# Side-chain swaps in a minibinder against an FHA domain-containing protein

The target is an FHA domain-containing protein from the melanogaster group of flies.

Target sequence: MAYYLEHVLVGNRIQLNEGVQVLGRHSQCTCIMKYDYMSRFHALVLVKHGKIFIKELDTNNGVFINYSPERIGTEWQELSVGDDLCFGVKINGEVAVEIPVTFGIFTVKAEELHSHHSLAVVDGSNVHHTGEPSSSP

Starting binder sequence: GERERLRRMIRANKKRIRILNEVYRRFMRMVEALLRRYRRELRRNLGSRRRAAEYRAKIAAVEALREHVREHHRGLMARLHAELAALERALA

Predicted complex (target, then binder):
């Protein structure tokens, strides 16, 4: 299984490799994510044995799963495919002044490696337009 | 049991559809406001070939982004509604 984050508006993908991934704006992160309100070292993701976990690092703005009003904090939380993640921004049904593509709002997705009609995994670097890959078998 | 799990999944799917549509609508309002601003600045800068070209490029880029996001959202909503329909059939 190849895990990735897909942006909810643009559809660009950030690959989540096996092991510990460091998510943030800093160039030394393993997943460089230059989105508004993200910290330099914002979160950790652990991909291990077909499971995926997330926790916050030293961030003032937090991480939110599935539009929860509560940030997840610094203890590991298990993620499921189909979960939505908000990095540094809270979307809770209140009217926001602006929701630009520069907000880090992603869906957790998985794809079989070497599937029948496998598609290329897009690199995890900067803003990039992504195609519309089929997620069918 | 299984029926209660399905009901929870249906509620979650419906909430997700509502929120993602609101996210999309707010993005589109921002895009239209940005285009109005850039078109106004273009009109104010028609006397400068360089600055007029810069605003025309910005307008074209925002228009392309708008269309890309519109198509992505159409696909996302189609998938979510299909998932909802499948869950509702399983519950019936």
């Amino acid at each position: 299984m190849a895990y990735y984050l897909e942006h909810v508006l643009v559809g660009n993908r950030i690959q989540l490799n096996e092991g510990v991934q460091v998510l943030g704006r800093h160039s030394q992160c393993t997943c460089i994510m230059k989105y508004d309100y993200m910290s330099r070292f914002h979160a950790l993701v652990l991909v291990k044995h077909g499971k995926i976990f997330i926790k916050e690092l030293d961030t003032n703005n937090g991480v939110f799963i599935n539009y929860s009003p509560e940030r997840i904090g610094t203890e590991w939380q298990e993620l499921s495919v189909g979960d939505d993640l908000c990095f540094g921004v809270k979307i809770n049904g209140e009217v926001a002044v602006e929701i630009p593509v520069t907000f880090g709002i992603f869906t957790v997705k998985a794809e079989e490696l070497h599937s029948h009609h496998s598609l290329a995994v897009v690199d995890g670097s900067n803003v990039h337009h992504t195609g519309e890959p089929s997620s069918s078998p | 049991g299984e029926r209660e799990r399905l009901r929870r999944m249906i509620r979650a799917n419906k909430k997700r559809i509502r929120i993602l549509n609101e996210v999309y609508r707010r993005f589109m309002r921002m895009v239209e406001a940005l285009l109005r601003r850039y078109r106004r600045e273009l009109r104010r800068n028609l006397g400068s070939r360089r600055r007029a070209a810069e605003y025309r490029a910005k307008i074209a880029a925002v228009e392309a982004l708008r269309e890309h996001v519109r198509e992505h959202h159409r696909g996302l909503m189609a998938r979510l509604h299909a998932e909802l329909a499948a869950l509702e059939r399983a519950l019936a």

Every structure and outcome here comes from computational prediction, and none from an experiment.

## 1. His72Phe

The predicted effect of His72Phe, in the binder's second helix, is favorable for binding. Histidine hydrogen-bonds to the backbone of target Val8 and rests against target Leu9, Val10 and Gly11. Phenylalanine gives up that bond but covers the same stretch and reaches target Glu6. This largely nonpolar loop probably gains more from a hydrophobic ring than from the hydrogen bond. The variant becomes the best design so far.

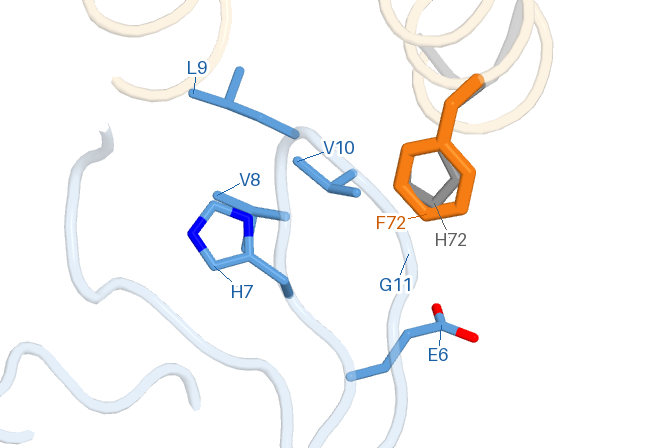
His72Phe beside target Glu6 through Gly11, with the old side chain gray, the new one orange and target residues blue. Each close-up shows one of several predicted models, with close polar atoms joined by dashes; the text follows the consensus of the predictions, so the two can differ.

## 2. Glu22Trp and Met30Asn

Relative to the best design so far, Glu22Trp with Met30Asn is predicted to strengthen the association. Both sit in the first helix. Glu22 has no stable partner, whereas tryptophan lies against target Ile99. Asn30 only grazes the target, losing methionine's closer fit with target Ile99 and Pro100. The binder shifts, and its Arg26 settles against Ile99 too. New hydrophobic burial by tryptophan is a plausible cause, though neither swap is tested alone. Both are carried forward.

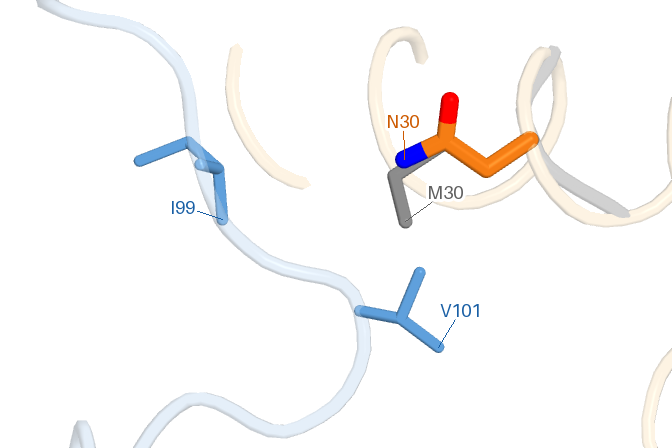
Met30Asn near target Ile99 and Val101, with the old binder superimposed on the new pose.

## 3. Arg18Lys and Tyr38Phe

Arg18Lys with Tyr38Phe appears inconsequential for predicted binding. In the first helix, position 18 loses its salt bridge to target Glu94, and position 38 loses a faint contact with target Glu132. Neither interaction seems to contribute much, and the swaps are not kept.

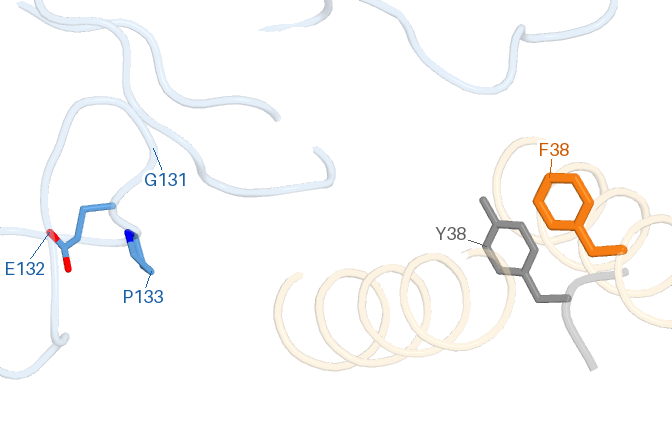
Tyr38Phe near target Gly131, Glu132 and Pro133.

## 4. Ile19Val

The computed effect of Ile19Val is neutral. Valine is one carbon shorter, yet from the first helix it still meets target Tyr67 and Ile91. Either branched hydrophobic side chain seems to suit this patch. Ile19 stays.

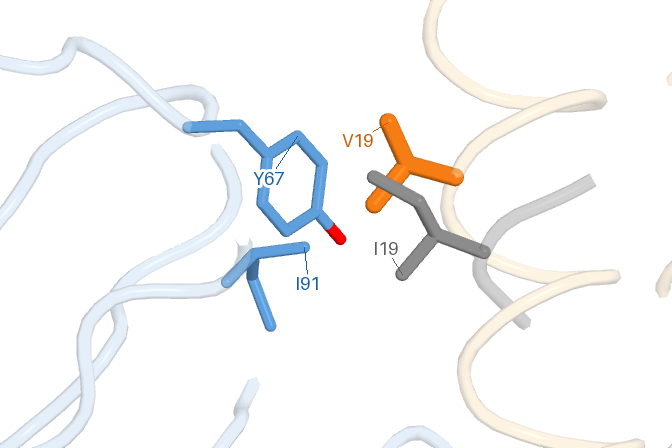
Ile19Val against target Tyr67 and Ile91.

## 5. Arg18Tyr and Phe72Tyr

Compared with the best design so far, Arg18Tyr with Phe72Tyr leaves the predicted association about the same. The bridge to target Glu94 again disappears. Tyr72 preserves the ring's contacts and adds a hydrogen bond to target Glu6, with no net gain for the pair. The ring probably matters more than its hydroxyl. Neither swap is kept.

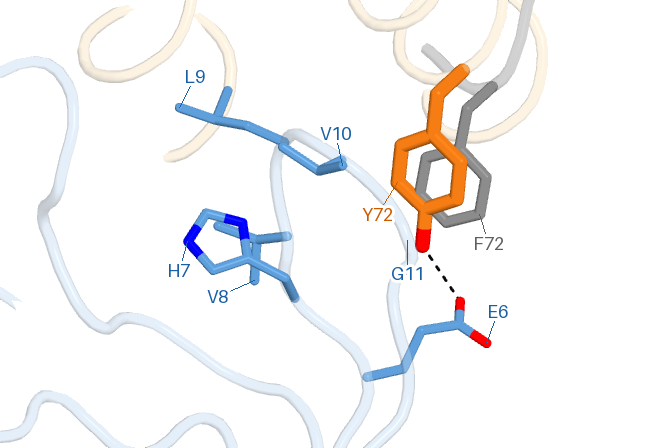
Phe72Tyr alongside target Glu6 through Gly11.

## 6. Leu65Phe and Phe72Pro

Leu65Phe with Phe72Pro appears severely detrimental to predicted binding. The model cannot place this binder reliably, so its contacts are unknown. Both swaps are in the second helix, where Leu65 has no persistent target contact at this stage. Proline is the likelier culprit, since it removes the ring covering the target's Val8 loop and cannot donate a helical backbone hydrogen bond. The variant is discarded.

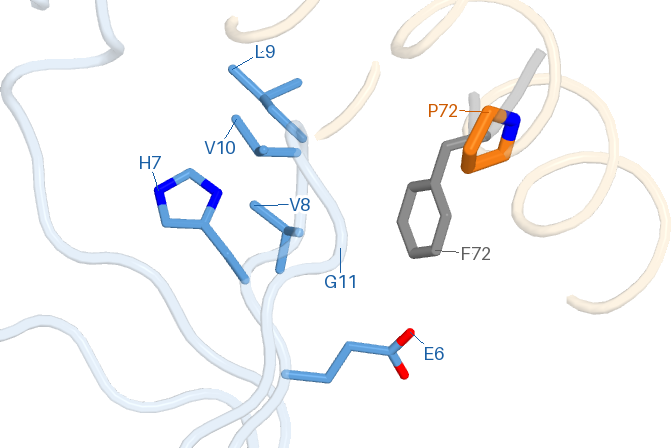
Phe72Pro with target Glu6 through Gly11.

## 7. Asn30Asp, Val31Ala and Phe72Tyr

Together, Asn30Asp, Val31Ala and Phe72Tyr have an unfavorable predicted effect. Tyr72 makes the same contacts as in variant 5, where it was tolerated, which points toward the first-helix swaps. Asp30 only brushes target Ile99, position 31 stays off the interface, and binder Val23 loses contact with target Phe103. A negative charge near target Glu98 may be unwelcome, or alanine may support the fold less well. None of the swaps is kept.

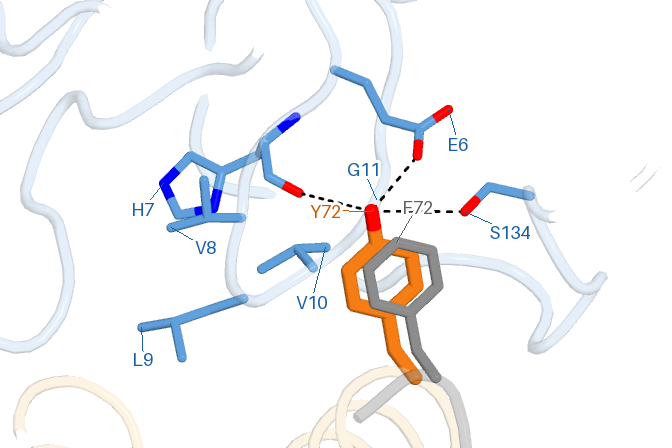
Phe72Tyr with target Glu6 through Gly11 and Ser134.

## 8. Arg18Pro and Arg26Glu

Against the best design so far, Arg18Pro with Arg26Glu does not appreciably alter the modelled association. Position 18 once more lets go of target Glu94, and even proline is tolerated there. Glu26 leans on target Ile99 as arginine does, suggesting that this contact uses the side chain's carbon stem more than its charge. Both arginines stay.

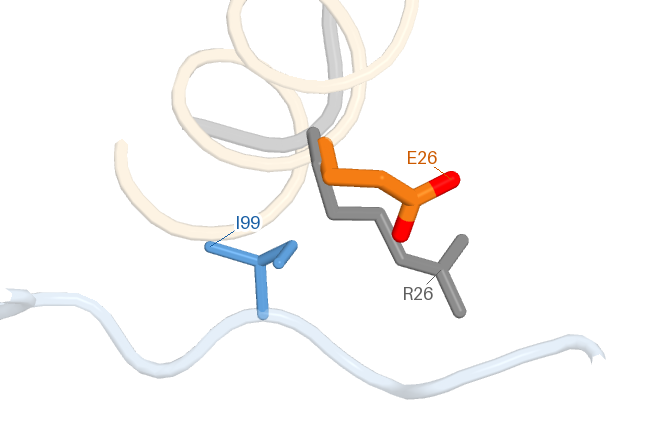
Arg26Glu beside target Ile99.

## 9. Arg16Leu, Leu20Phe and Lys58Phe

Arg16Leu, Leu20Phe and Lys58Phe together appear strongly detrimental to predicted binding. From the first helix, Arg16 forms a salt bridge with Asp84 and a hydrogen bond with Thr107, both on target strands. Leucine can make neither. The binder docks differently, with Phe20 meeting target Phe103 where leucine met Val8. Position 58, in the second helix, has no lasting target contact either way. Losing the polar anchor is a likely cause, although the bulkier Phe20 may contribute. The variant is dropped.

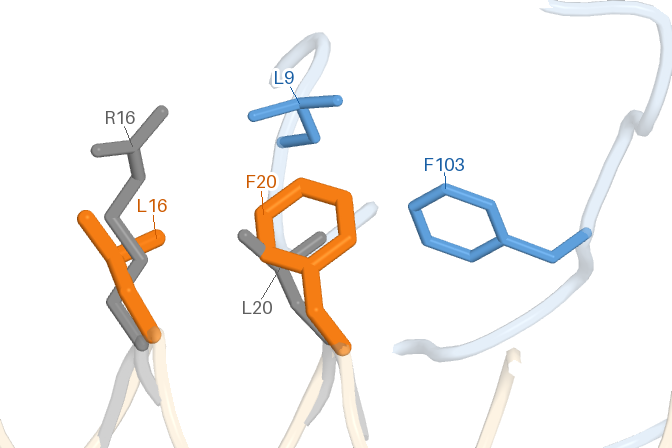
Arg16Leu and Leu20Phe with target Leu9 and Phe103, the old binder superimposed on the new pose.

## 10. Leu20Tyr and Tyr38Arg

The predicted effect of Leu20Tyr with Tyr38Arg is unfavorable. Tyr20 keeps contact with target Val8 and hydrogen-bonds to target Asp84 and Thr107, the partners of binder Arg16. That arginine loses its Thr107 bond and its close fit against Asp84, and bonds to the backbone of target Gly82. Arg38 makes no stable contact. Tyrosine seems to crowd the anchor, showing how new hydrogen bonds can come at a neighbor's expense. Neither swap is kept.

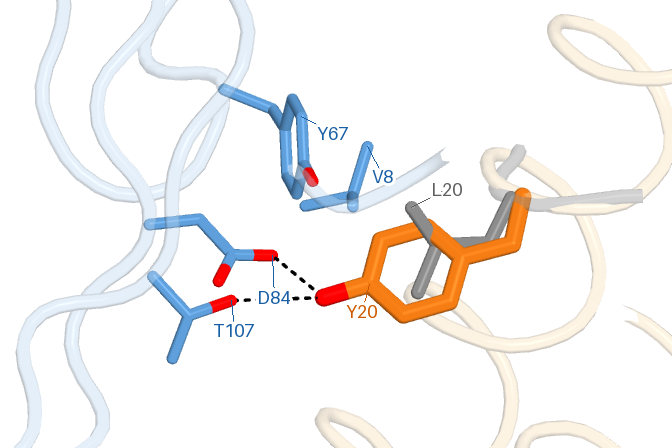
Leu20Tyr among target Val8, Tyr67, Asp84 and Thr107.

## 11. Asn13Leu, Met28Glu and Arg51Leu

Relative to the best design so far, Asn13Leu, Met28Glu and Arg51Leu are predicted to strengthen the association. Positions 13 and 28 lie in the first helix and 51 in the second, and none holds a target contact before or after, so their own contacts cannot explain the gain. Elsewhere, binder Trp22 reaches target Gly93, Val23 trades target Phe103 for Ile99, and Arg26 reaches target Val97. The swaps may subtly reseat the helices. All three are carried forward.

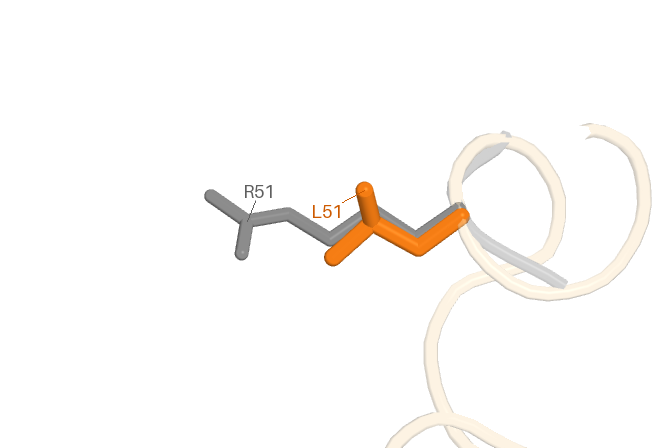
Arg51Leu, with the old binder superimposed on the new pose and no target residue near enough to show.

## 12. Arg26Tyr and Phe72Lys

Arg26Tyr with Phe72Lys appears highly detrimental to predicted binding. Arg26 lies along target Val97, Glu98 and Ile99, whereas tyrosine only skims Val97 and Pro100. Lys72 makes just glancing contact with the target loop that phenylalanine covers, and binder Val23 loses target Ile99. A rigid ring may fit poorly at 26, and a charged chain probably suits the nonpolar loop poorly at 72. Their shares cannot be separated, and both are discarded.

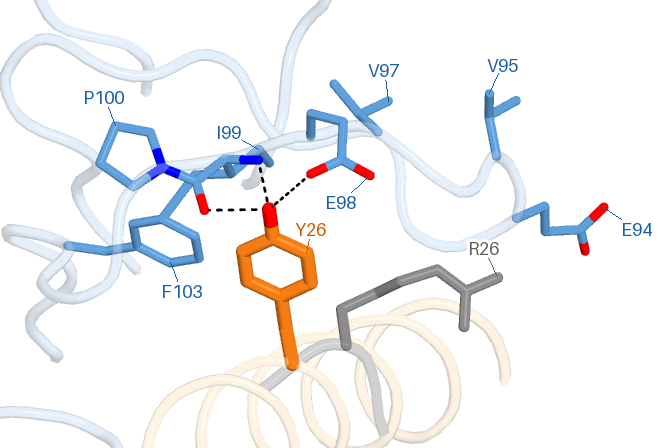
Arg26Tyr near target Glu94, Val95, Val97 through Pro100, and Phe103.

## 13. Phe27Lys, Arg29Lys and Leu76Ile

The computed effect of Phe27Lys, Arg29Lys and Leu76Ile is strongly unfavorable. From the first helix, Phe27 spans target Leu9 and Val101, while lysine retains only Leu9. Binder Arg26 also slips off target Val97 and Glu98, and Asn30 off target Pro100. The other swaps are conservative: Lys29 loses a faint touch on Glu98, and Ile76, in the second helix, grazes target Val8 as leucine does. Putting a charge in place of a hydrophobic ring is the likeliest cause. None is kept.

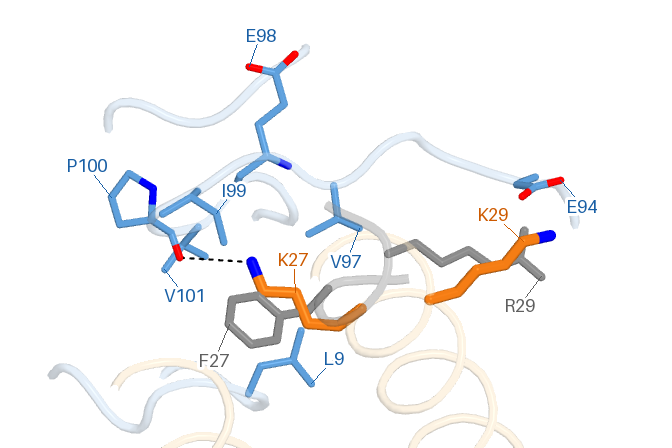
Phe27Lys and Arg29Lys near target Leu9, Glu94 and Val97 through Val101.

## 14. Arg16Asp and Val23Pro

Compared with the best design so far, Arg16Asp with Val23Pro greatly weakens the predicted association. No dependable docked structure emerges. Aspartate would set a negative charge against target Asp84, while proline could distort the first helix where Val23 nestles against target Leu9 and Ile99. Either might be enough, and both are dropped.

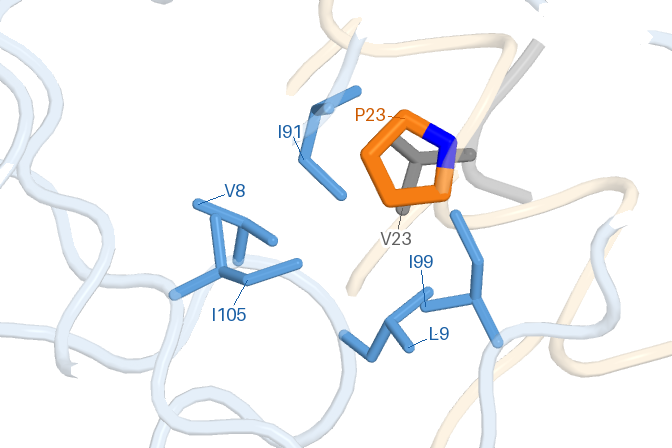
Val23Pro, superimposed on the earlier design's pose, with target Val8, Leu9, Ile91, Ile99 and Ile105.

## 15. Arg16Gln, Phe72Tyr and Leu76Ala

Arg16Gln, Phe72Tyr and Leu76Ala together appear severely detrimental to predicted binding. The binder's placement is again uncertain. Tyr72 was tolerated earlier and Leu76 hardly reaches target Val8, so suspicion falls on glutamine, which cannot form a salt bridge with target Asp84. Every variant lacking Arg16 so far fares much worse, though each carries other swaps, and here alanine could also loosen the fold. The variant is not kept.

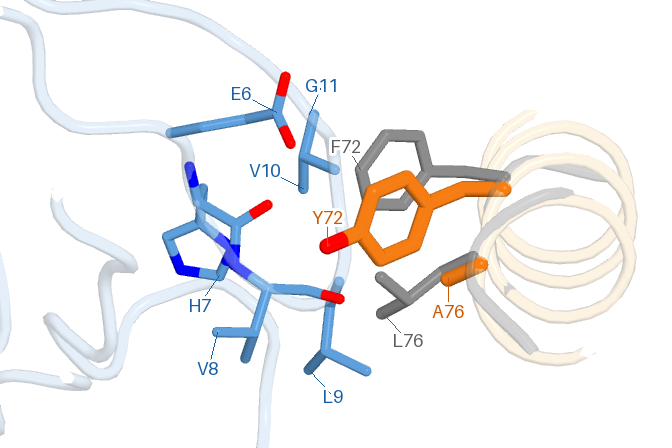
Phe72Tyr and Leu76Ala, superimposed on the earlier design's pose, with target Glu6 through Gly11.

## 16. Leu65Tyr

The predicted effect of Leu65Tyr is unfavorable. Leu65 now touches target Val101, whereas tyrosine meets target Val10. Binder Val23 gains target Phe103 and Ile105, and Asn30 bonds to the backbone of target Ile99, but Trp22 loses target Gly93 and Arg26 loses target Val97 and Glu98. The larger ring seems to nudge the binder into a poorer fit. Leu65 stays.

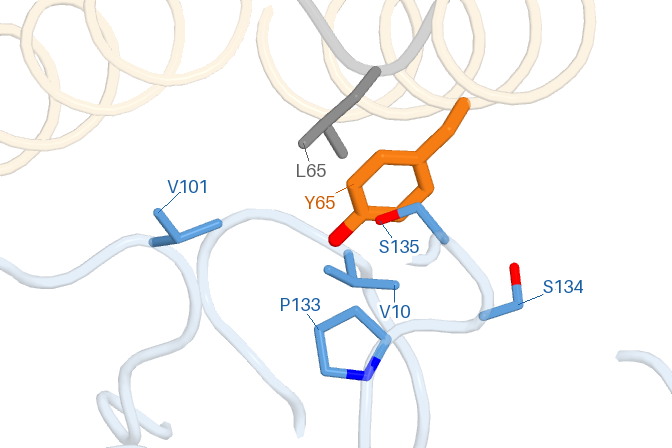
Leu65Tyr with target Val10, Val101 and Pro133 through Ser135.

## What this target wants from a binder

The best design overall is variant 11, which carries Asn13Leu, Glu22Trp, Met28Glu, Met30Asn, Arg51Leu and His72Phe. It is predicted to bind far better than the start, with a confidently modelled interface.

Final binder sequence: GERERLRRMIRALKKRIRILNWVYRRFERNVEALLRRYRRELRRNLGSRRLAAEYRAKIAAVEALREHVREFHRGLMARLHAELAALERALA

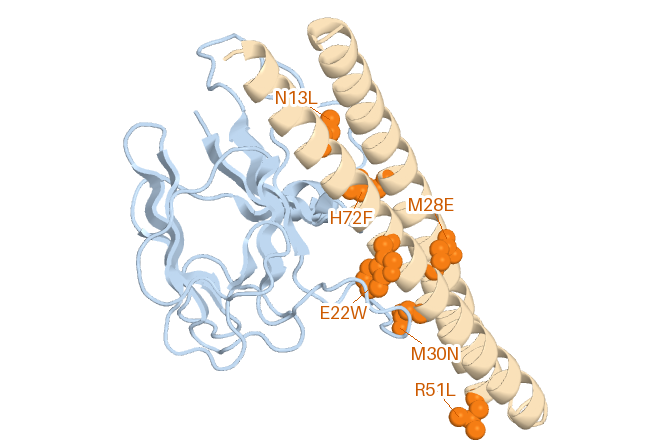
The final complex, with the target pale blue, the binder pale orange and side chains that differ from the start as orange spheres.

The predictions favor hydrophobic coverage of two target loops. Along target Val8 to Gly11, they favor an aromatic ring at binder position 72, where phenylalanine is the only gain shown by a lone swap. Binder Leu20, Tyr24, Val69 and His68 complete this surface, the last bonding to the backbone of target Val10. Along target Ile91 to Val101, they favor Trp22, a flexible chain at 26 and leucine at 65. Binder Val23 and Phe27 link the two loops, and isoleucine or valine serves at 19.

The predictions also favor keeping Arg16 as a polar anchor to target Asp84 and Thr107, while the salt bridge from position 18 looks dispensable. They disfavor lysine at 27 or 72, aromatic bulk at 20 or 65, and proline at 23 or 72, although most of these warnings come from combined swaps.